Biochemist: The target is a MarR family EPS-associated transcriptional regulator from unclassified Candidatus Omnitrophota, possibly just one domain of it.

Target sequence: MTEQPQKEETLFIFKELEANPNTTQRDLSIRLNISLGKTNYLLRELILKGFIKARNFTSNPGKLKKFHYLLTEEGLEEKFRLLQHFLLRKETEYNKLKQELEHSLNGKV

Starting binder: SSEEELARLYEELLELAEEVIARYPSSEAAIREFEREAGRRISEAAAGGLDREDLEEIGFSAWLAFIEALEKARQ

Folding the sequences together gives this model.
């Protein structure tokens, strides 16, 4: 039921992490226009599925850690599948509109 | 201070992770229990006045440590 919005959010996350591995959950939540809790959930799901890894880059013992997020090989493959999915969807939408326009011109023009 | 309370909660969540890994042989059950109890403790801390964004960061950090420890334990 909500598969399409989650696919869009996932692709956005992949593209953002590739461009800026230091992006924060707060930045993602603002840019995706979703709650911080939903962002947290999405990142956990992607880590559990093996599509991203979180790497701690602070060296201070006992202090809160900062994270780098990196796409795995599996994550990059999933990103390509998502790109193909949305490209096909856009092509289908384009062809449908083109057919509707052609029908209108043949019947009314 | 709120920093000291956040650090204490983080350490308590790491202790929770160790307990859950030892108690639940199934990785799925361990993940479910850690998320349930960690979520409960984070909600209590938020009600106690700690900042929700700081708490989300602490919870995520502890969850990552838990996942890493769980994977090592189940090799």
């Amino acid at each position: 039921m909500t598969e399409q919005p989650q696919k869009e959010e996932t692709l956005f996350i992949f593209k953002e992490l590739e461009a800026n591995p230091n992006t924060t959950q707060r930045d993602l939540s603002i840019r995706l226009n979703i709650s911080l809790g939903k962002t947290n959930y999405l990142l956990r799901e992607l880590i559990l599925k093996g599509f991203i890894k979180a790497r701690n880059f602070t060296s201070n013992p006992g202090k809160l850690k900062k994270f780098h997020y990196l796409l795995t090989e599996e994550g990059l493959e999933e990103k390509f599948r998502l790109l193909q999915h949305f490209l096909l969807r856009k092509e289908t939408e384009y062809n449908k509109l083109k057919q509707e326009l052609e029908h209108s011109l043949n019947g009314k023009v | 201070s709120s920093e000291e309370e956040l650090a204490r909660l983080y350490e308590e969540l790491l202790e929770l992770a160790e307990e859950v890994i030892a108690r639940y042989p199934s990785s799925e059950a361990a993940i479910r229990e850690f998320e349930r109890e960690a979520g409960r403790r984070i909600s209590e801390a938020a009600a106690g006045g700690l900042d929700r964004e700081d708490l989300e960061e602490i919870g995520f950090s502890a969850w990552l440590a838990f996942i890493e420890a769980l994977e090592k334990a189940r090799q």

Structural biologist: All structures here are computed, so every effect on binding is a prediction rather than a measurement.

Biochemist: What happens with Glu57 to Asp and Phe60 to Gly, both in the binder's third helix?

Structural biologist: The design is predicted to bind far more weakly than the start, our baseline, and has no reliable placement. Glu57 only grazes the target's Lys65, whereas Phe60 rests against its Gln25, Leu43, Arg44 and Tyr69. Losing that ring for a helix-loosening glycine is the likelier cause, though the changes aren't separated.

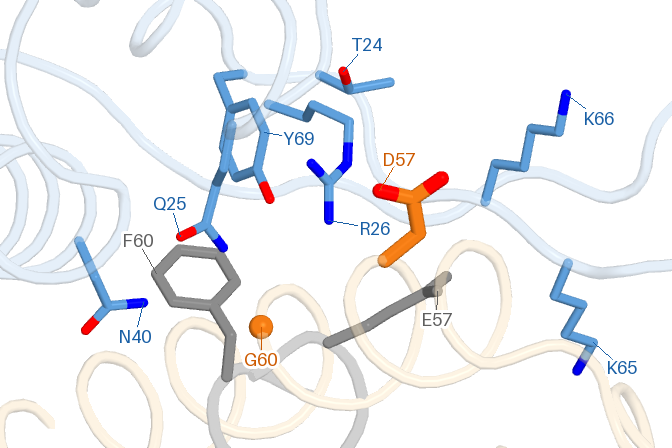
Phe60 to Gly and Glu57 to Asp near target Gln25, Lys65 and Tyr69, with old side chains gray, new ones orange and target residues blue. These views use one predicted model apiece and draw its polar contacts as dashes; the text goes by what most predictions agree on, which may be fewer bonds.

Biochemist: And Tyr10 to Gln, in the first helix?

Structural biologist: It comes out behind in the prediction. The tyrosine brushes target Lys65, and glutamine merely skims the loop from Lys63 to Lys65. Such faint contacts don't explain the loss.

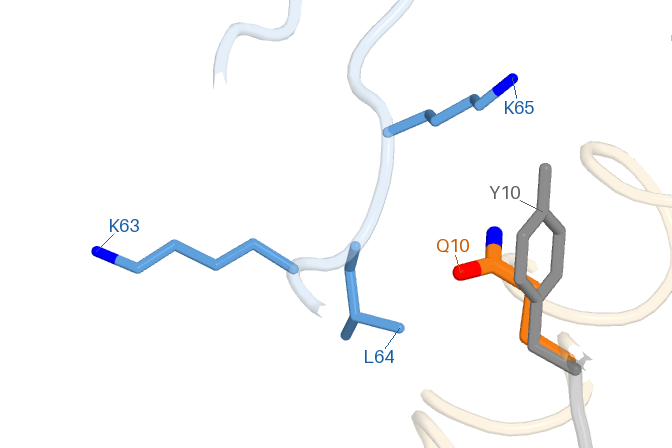
Tyr10 to Gln beside target Lys63, Leu64 and Lys65.

Biochemist: What about Glu57 to Ala with Leu64 to Pro?

Structural biologist: Predicted binding is much worse, with no dependable docking. The binder's Leu64 normally lies against Ala54 and Phe67 on the target's strands. Proline probably disrupts both that hydrophobic contact and the third helix, but alanine may contribute too.

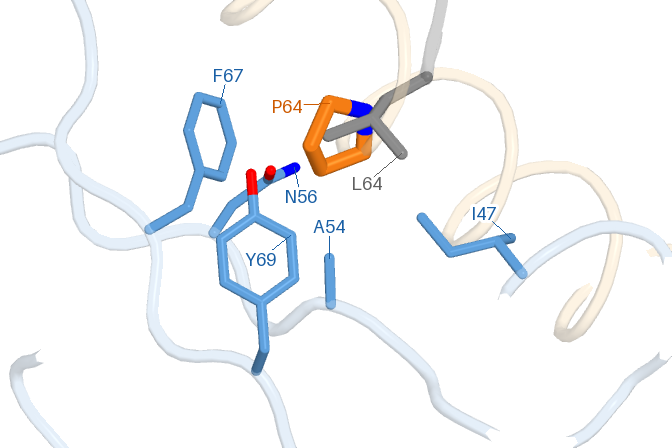
Leu64 to Pro near target Ala54 and Phe67.

Biochemist: How does Ile58 to Leu fare, also in the third helix?

Structural biologist: The prediction is essentially unchanged, so the baseline stays. Isoleucine just reaches the target's Leu64, and leucine makes no consistent contact. There seems little to lose here.

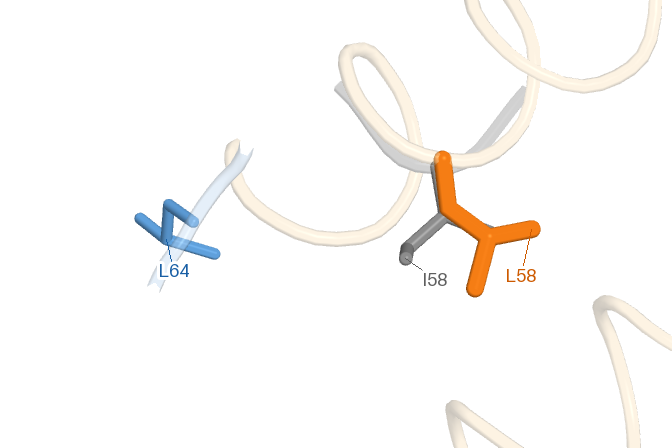
Ile58 to Leu beside target Leu64.

Biochemist: Suppose the charge is reversed with Glu57 to Arg?

Structural biologist: It comes out level in the prediction and isn't kept. Arginine trades the faint contact with target Lys65 for packing against target Leu64. The glutamate's charge apparently contributes little.

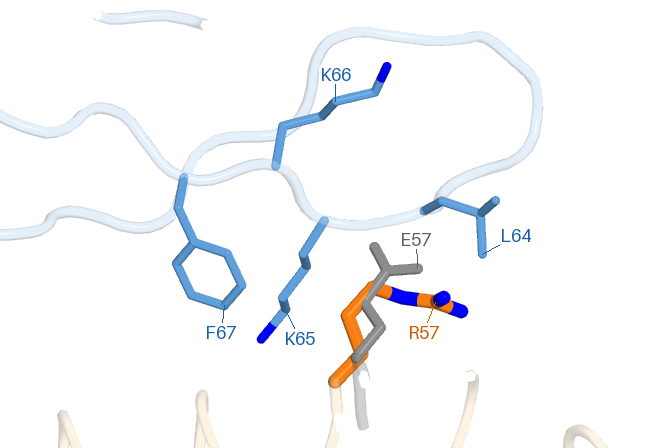
Glu57 to Arg near target Leu64 and Lys65.

Biochemist: And Ile58 to Val?

Structural biologist: It is predicted to bind about as well as the baseline, which stands. Valine sits against target Leu64 more firmly than isoleucine does, yet all three aliphatic side chains perform alike.

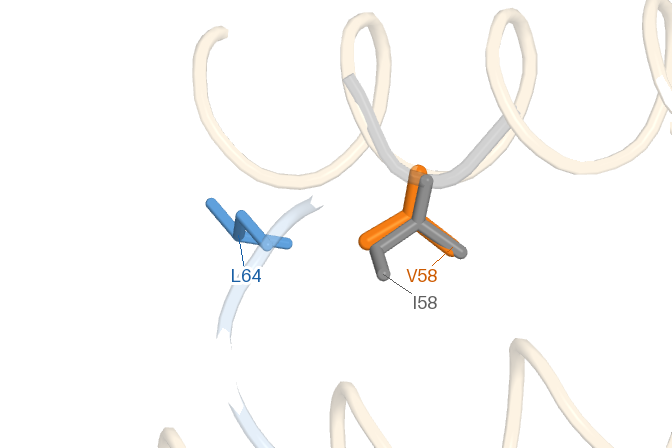
Ile58 to Val beside target Leu64.

Biochemist: What of Ile31 to Thr in the second helix, with Glu53 to Asn in the third?

Structural biologist: That design is predicted to bind worse. Threonine loses a light touch on target Leu48. Asn53 still meets target Leu36, but Glu53's salt bridge to target Arg26 gives way to packing and a backbone hydrogen bond. The missing charge pair could be responsible, although neither change is tested alone.

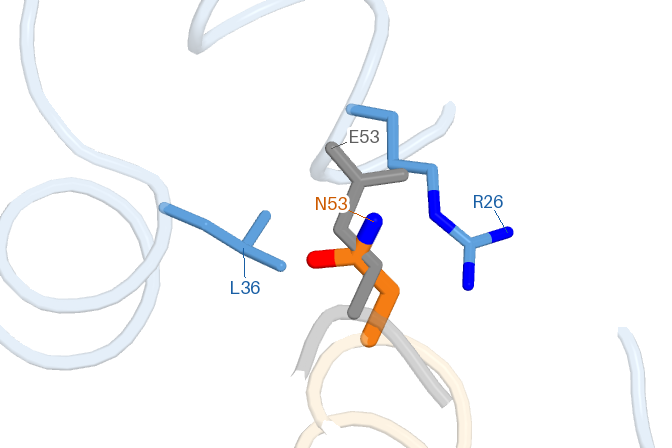
Glu53 to Asn near target Arg26 and Leu36.

Biochemist: What does Glu56 to Leu do in the third helix?

Structural biologist: It is predicted to bind more tightly and becomes the baseline. Both side chains lie against the target's Leu36. The partner is the same, but a hydrocarbon presumably suits that nonpolar surface better than a carboxylate, which is costly to strip of water.

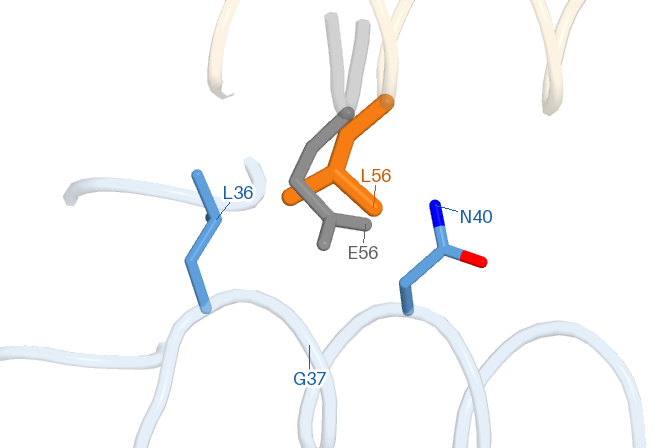
Glu56 to Leu near target Leu36, Gly37 and Asn40.

Biochemist: With Leu56 in place, how about Leu64 to Ser?

Structural biologist: The design falls far behind in the prediction. Serine replaces the packing against target Ala54 and Phe67 with a hydrogen bond to Ala54's backbone. The binder shifts, its Ala7, Tyr10 and Glu53 settling against target Lys63, Asn56 and Arg26, respectively. These gains apparently can't replace leucine's hydrophobic fit.

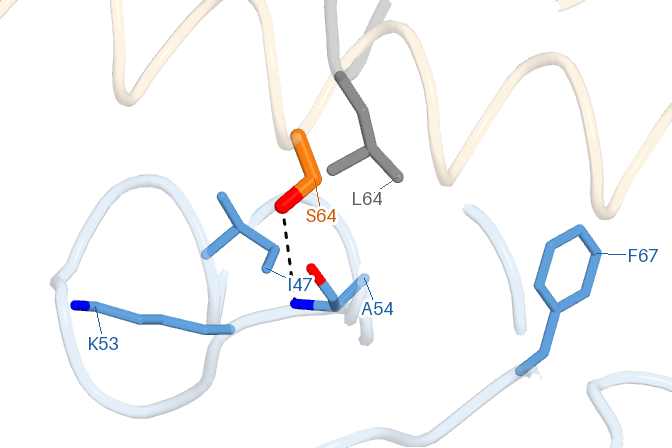
Leu64 to Ser near target Ala54 and Phe67.

Biochemist: And Phe60 to Tyr together with Trp63 to Glu?

Structural biologist: Much weaker binding is predicted, in a different orientation. In the baseline, Phe60 meets target Leu43, Arg44, Ile47, Phe67 and Tyr69, while Trp63 covers Arg44, Ile47 and Leu48. Now Tyr60 lies by target Leu36, Gly37 and Asn40, and Glu63 forms a salt bridge with Arg44. That seems a poor exchange for tryptophan's broad face, though this pair can't assign blame.

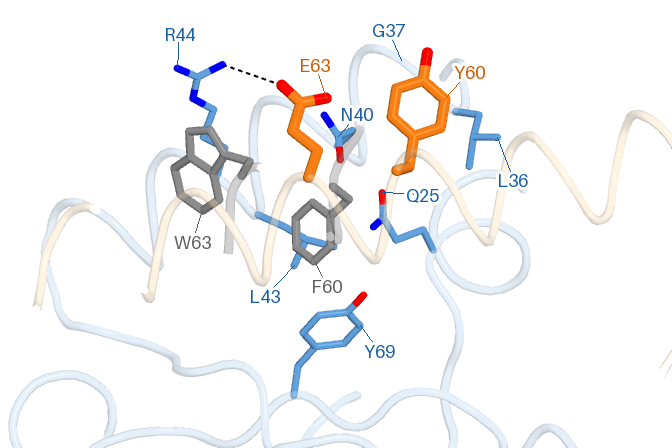
Phe60 to Tyr and Trp63 to Glu near target Leu36, Asn40, Leu43 and Arg44.

Biochemist: What about Glu3 to Asp in the first helix, plus Glu53 to Lys?

Structural biologist: It is predicted to bind far worse. Asp3 loses a marginal contact with target Gly62. Lys53 keeps touching target Leu36 but has no salt bridge to Arg26, which pairs with binder Asp54 and Glu57 instead. Phe60 also leaves target Ile47. A positive charge beside Arg26 is the natural suspect, though it isn't isolated.

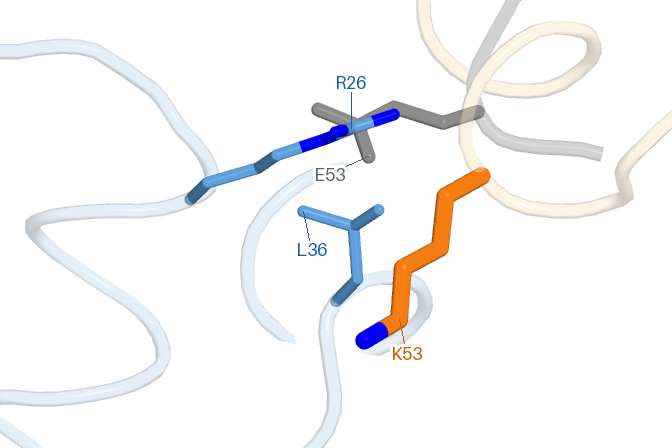
Glu53 to Lys near target Arg26 and Leu36.

Biochemist: How do Glu57 to Asp and Ser61 to Thr do together?

Structural biologist: They come out ahead in the prediction, and both join the baseline. Glu57 had been resting against target Leu64, whereas the shorter Asp57 hydrogen-bonds to target Gln25 and forms a salt bridge with Arg26. Ser61 only brushed target Asn56 and Phe67, while threonine, with its extra methyl, nestles against the loop's Leu64 and Lys65.

The binder also shifts. Its Tyr10 meets target Leu64 and hydrogen-bonds to Lys65's backbone, and its Glu53 gains a backbone hydrogen bond with Arg26, although Phe60 loses Ile47. Either change, or both, could drive the gain.

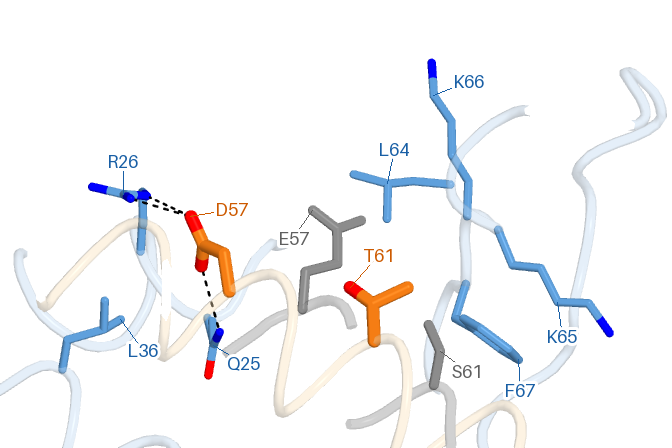
Glu57 to Asp and Ser61 to Thr near target Gln25, Arg26, Leu64 and Lys65.

Biochemist: And Ile67 to Arg, further along that helix?

Structural biologist: The prediction puts it far behind. Both side chains only graze target Leu48, so the contacts don't account for the drop.

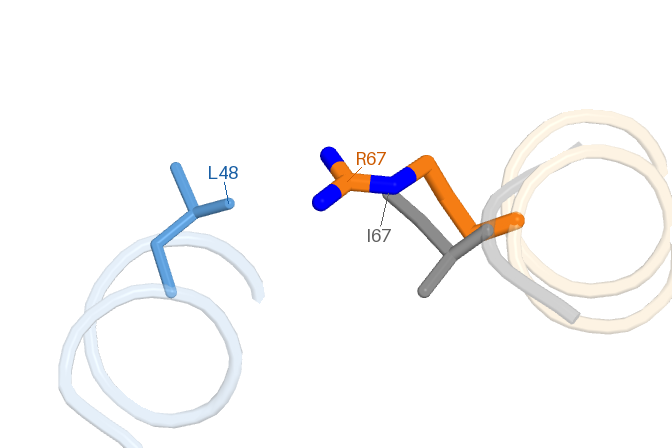
Ile67 to Arg beside target Leu48.

Biochemist: What does Phe60 to Tyr do by itself?

Structural biologist: It is predicted to bind better and is carried forward. The ring keeps target Gln25, Leu43, Arg44 and Tyr69, gives up Asn40, and adds a hydrogen bond to Tyr69, so the hydroxyl seems to find a partner without spoiling the fit. Elsewhere, binder Leu56 gains a backbone hydrogen bond with target Gln25, Glu68 bonds to target Asn56's backbone, and Glu71 pairs with target Arg55. This points to Trp63 to Glu as the trouble in the earlier pair, although the baseline has since changed.

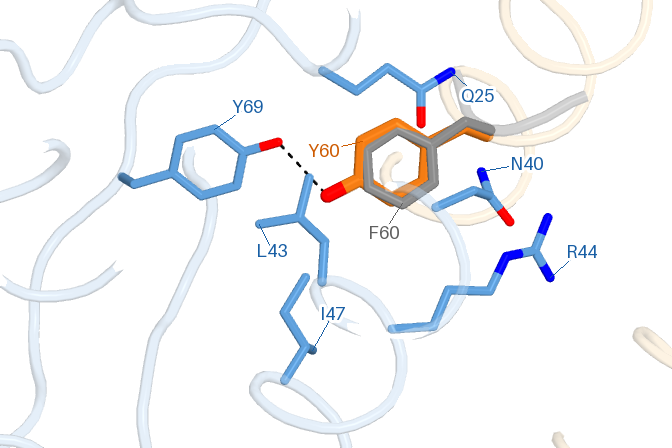
Phe60 to Tyr among target Gln25, Leu43, Arg44 and Tyr69.

Biochemist: What about Leu64 to Ile?

Structural biologist: It is predicted to bind much more weakly. Isoleucine keeps target Phe67 but misses Ala54. Binder Tyr60 gains contact with Phe67, but Tyr10's hydrogen bond to target Lys65 disappears, as do Glu53's backbone bond and Asp54's salt bridge to target Arg26. Isoleucine branches closer to the backbone, so shape appears to matter as well as hydrophobicity.

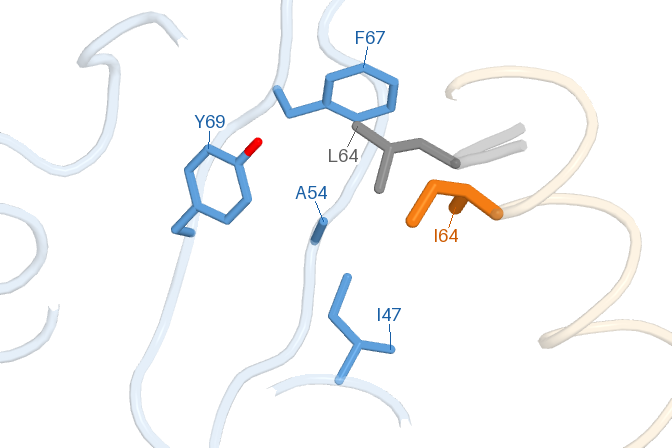
Leu64 to Ile near target Ala54 and Phe67.

Biochemist: And Asp57 to Gly?

Structural biologist: Predicted binding is far worse, and no convincing complex emerges. Glycine can supply neither the hydrogen bond to target Gln25 nor the packing and salt bridge with Arg26. It may also destabilize the helix, so the loss needn't reflect those contacts alone.

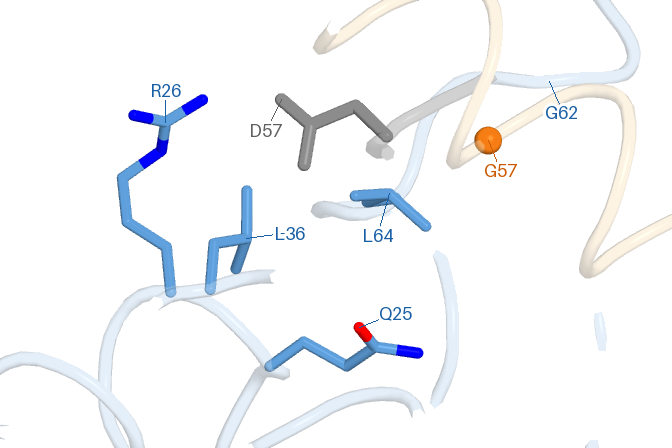
Asp57 to Gly near target Gln25 and Arg26.

Biochemist: How does Leu64 to Lys fare?

Structural biologist: It comes out far behind in the prediction, with no trustworthy placement. Lysine would bring a charge to the spot where leucine meets target Ala54 and Phe67, and like the other replacements it presumably fits that patch poorly.

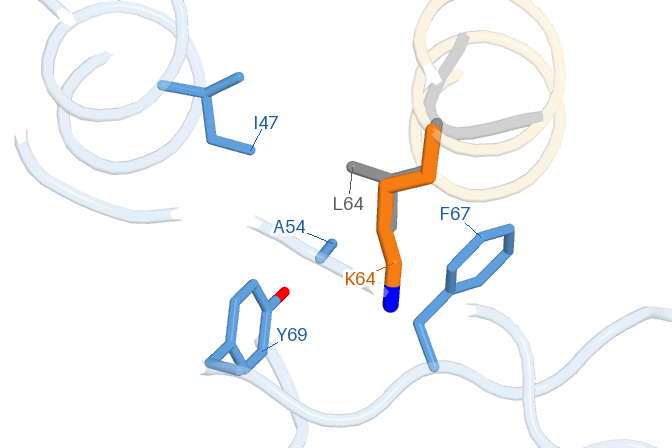
Leu64 to Lys, laid onto the baseline's pose, near target Ala54 and Phe67.

Biochemist: Which design is best overall?

Structural biologist: The one combining Glu56 to Leu, Glu57 to Asp, Phe60 to Tyr and Ser61 to Thr. It is predicted to bind far better than the start, with a confidently modeled interface.

Its sequence: SSEEELARLYEELLELAEEVIARYPSSEAAIREFEREAGRRISEAAAGGLDREDLLDIGYTAWLAFIEALEKARQ

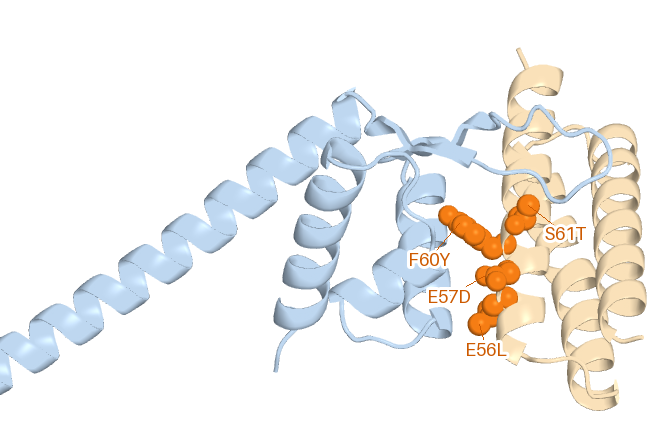
The whole final complex, with the target pale blue, the binder pale orange and side chains that differ from the start as orange spheres.

Biochemist: So what does this target want from a binder?

Structural biologist: The predictions favor a third helix with a hydrophobic and aromatic center. That means leucine at 56 against target Leu36, tyrosine at 60 bonding to target Tyr69, tryptophan at 63 over target Arg44, Ile47 and Leu48, and specifically leucine at 64 against target Ala54 and Phe67.

Around that center, they favor acidic residues at 53, 54 and 57 facing target Arg26, and Thr61 and Tyr10 along the target's loop. Binder Glu68 and Glu71 add polar contacts with target Asn56 and Arg55, though neither is varied. Position 58 tolerates isoleucine, leucine or valine.

They argue against replacing the binder's Leu64, even with isoleucine, and against glutamine at 10, glycine at 57 or arginine at 67. On the weaker evidence of paired changes, they also disfavor losing the acid at 53 or the rings at 60 and 63.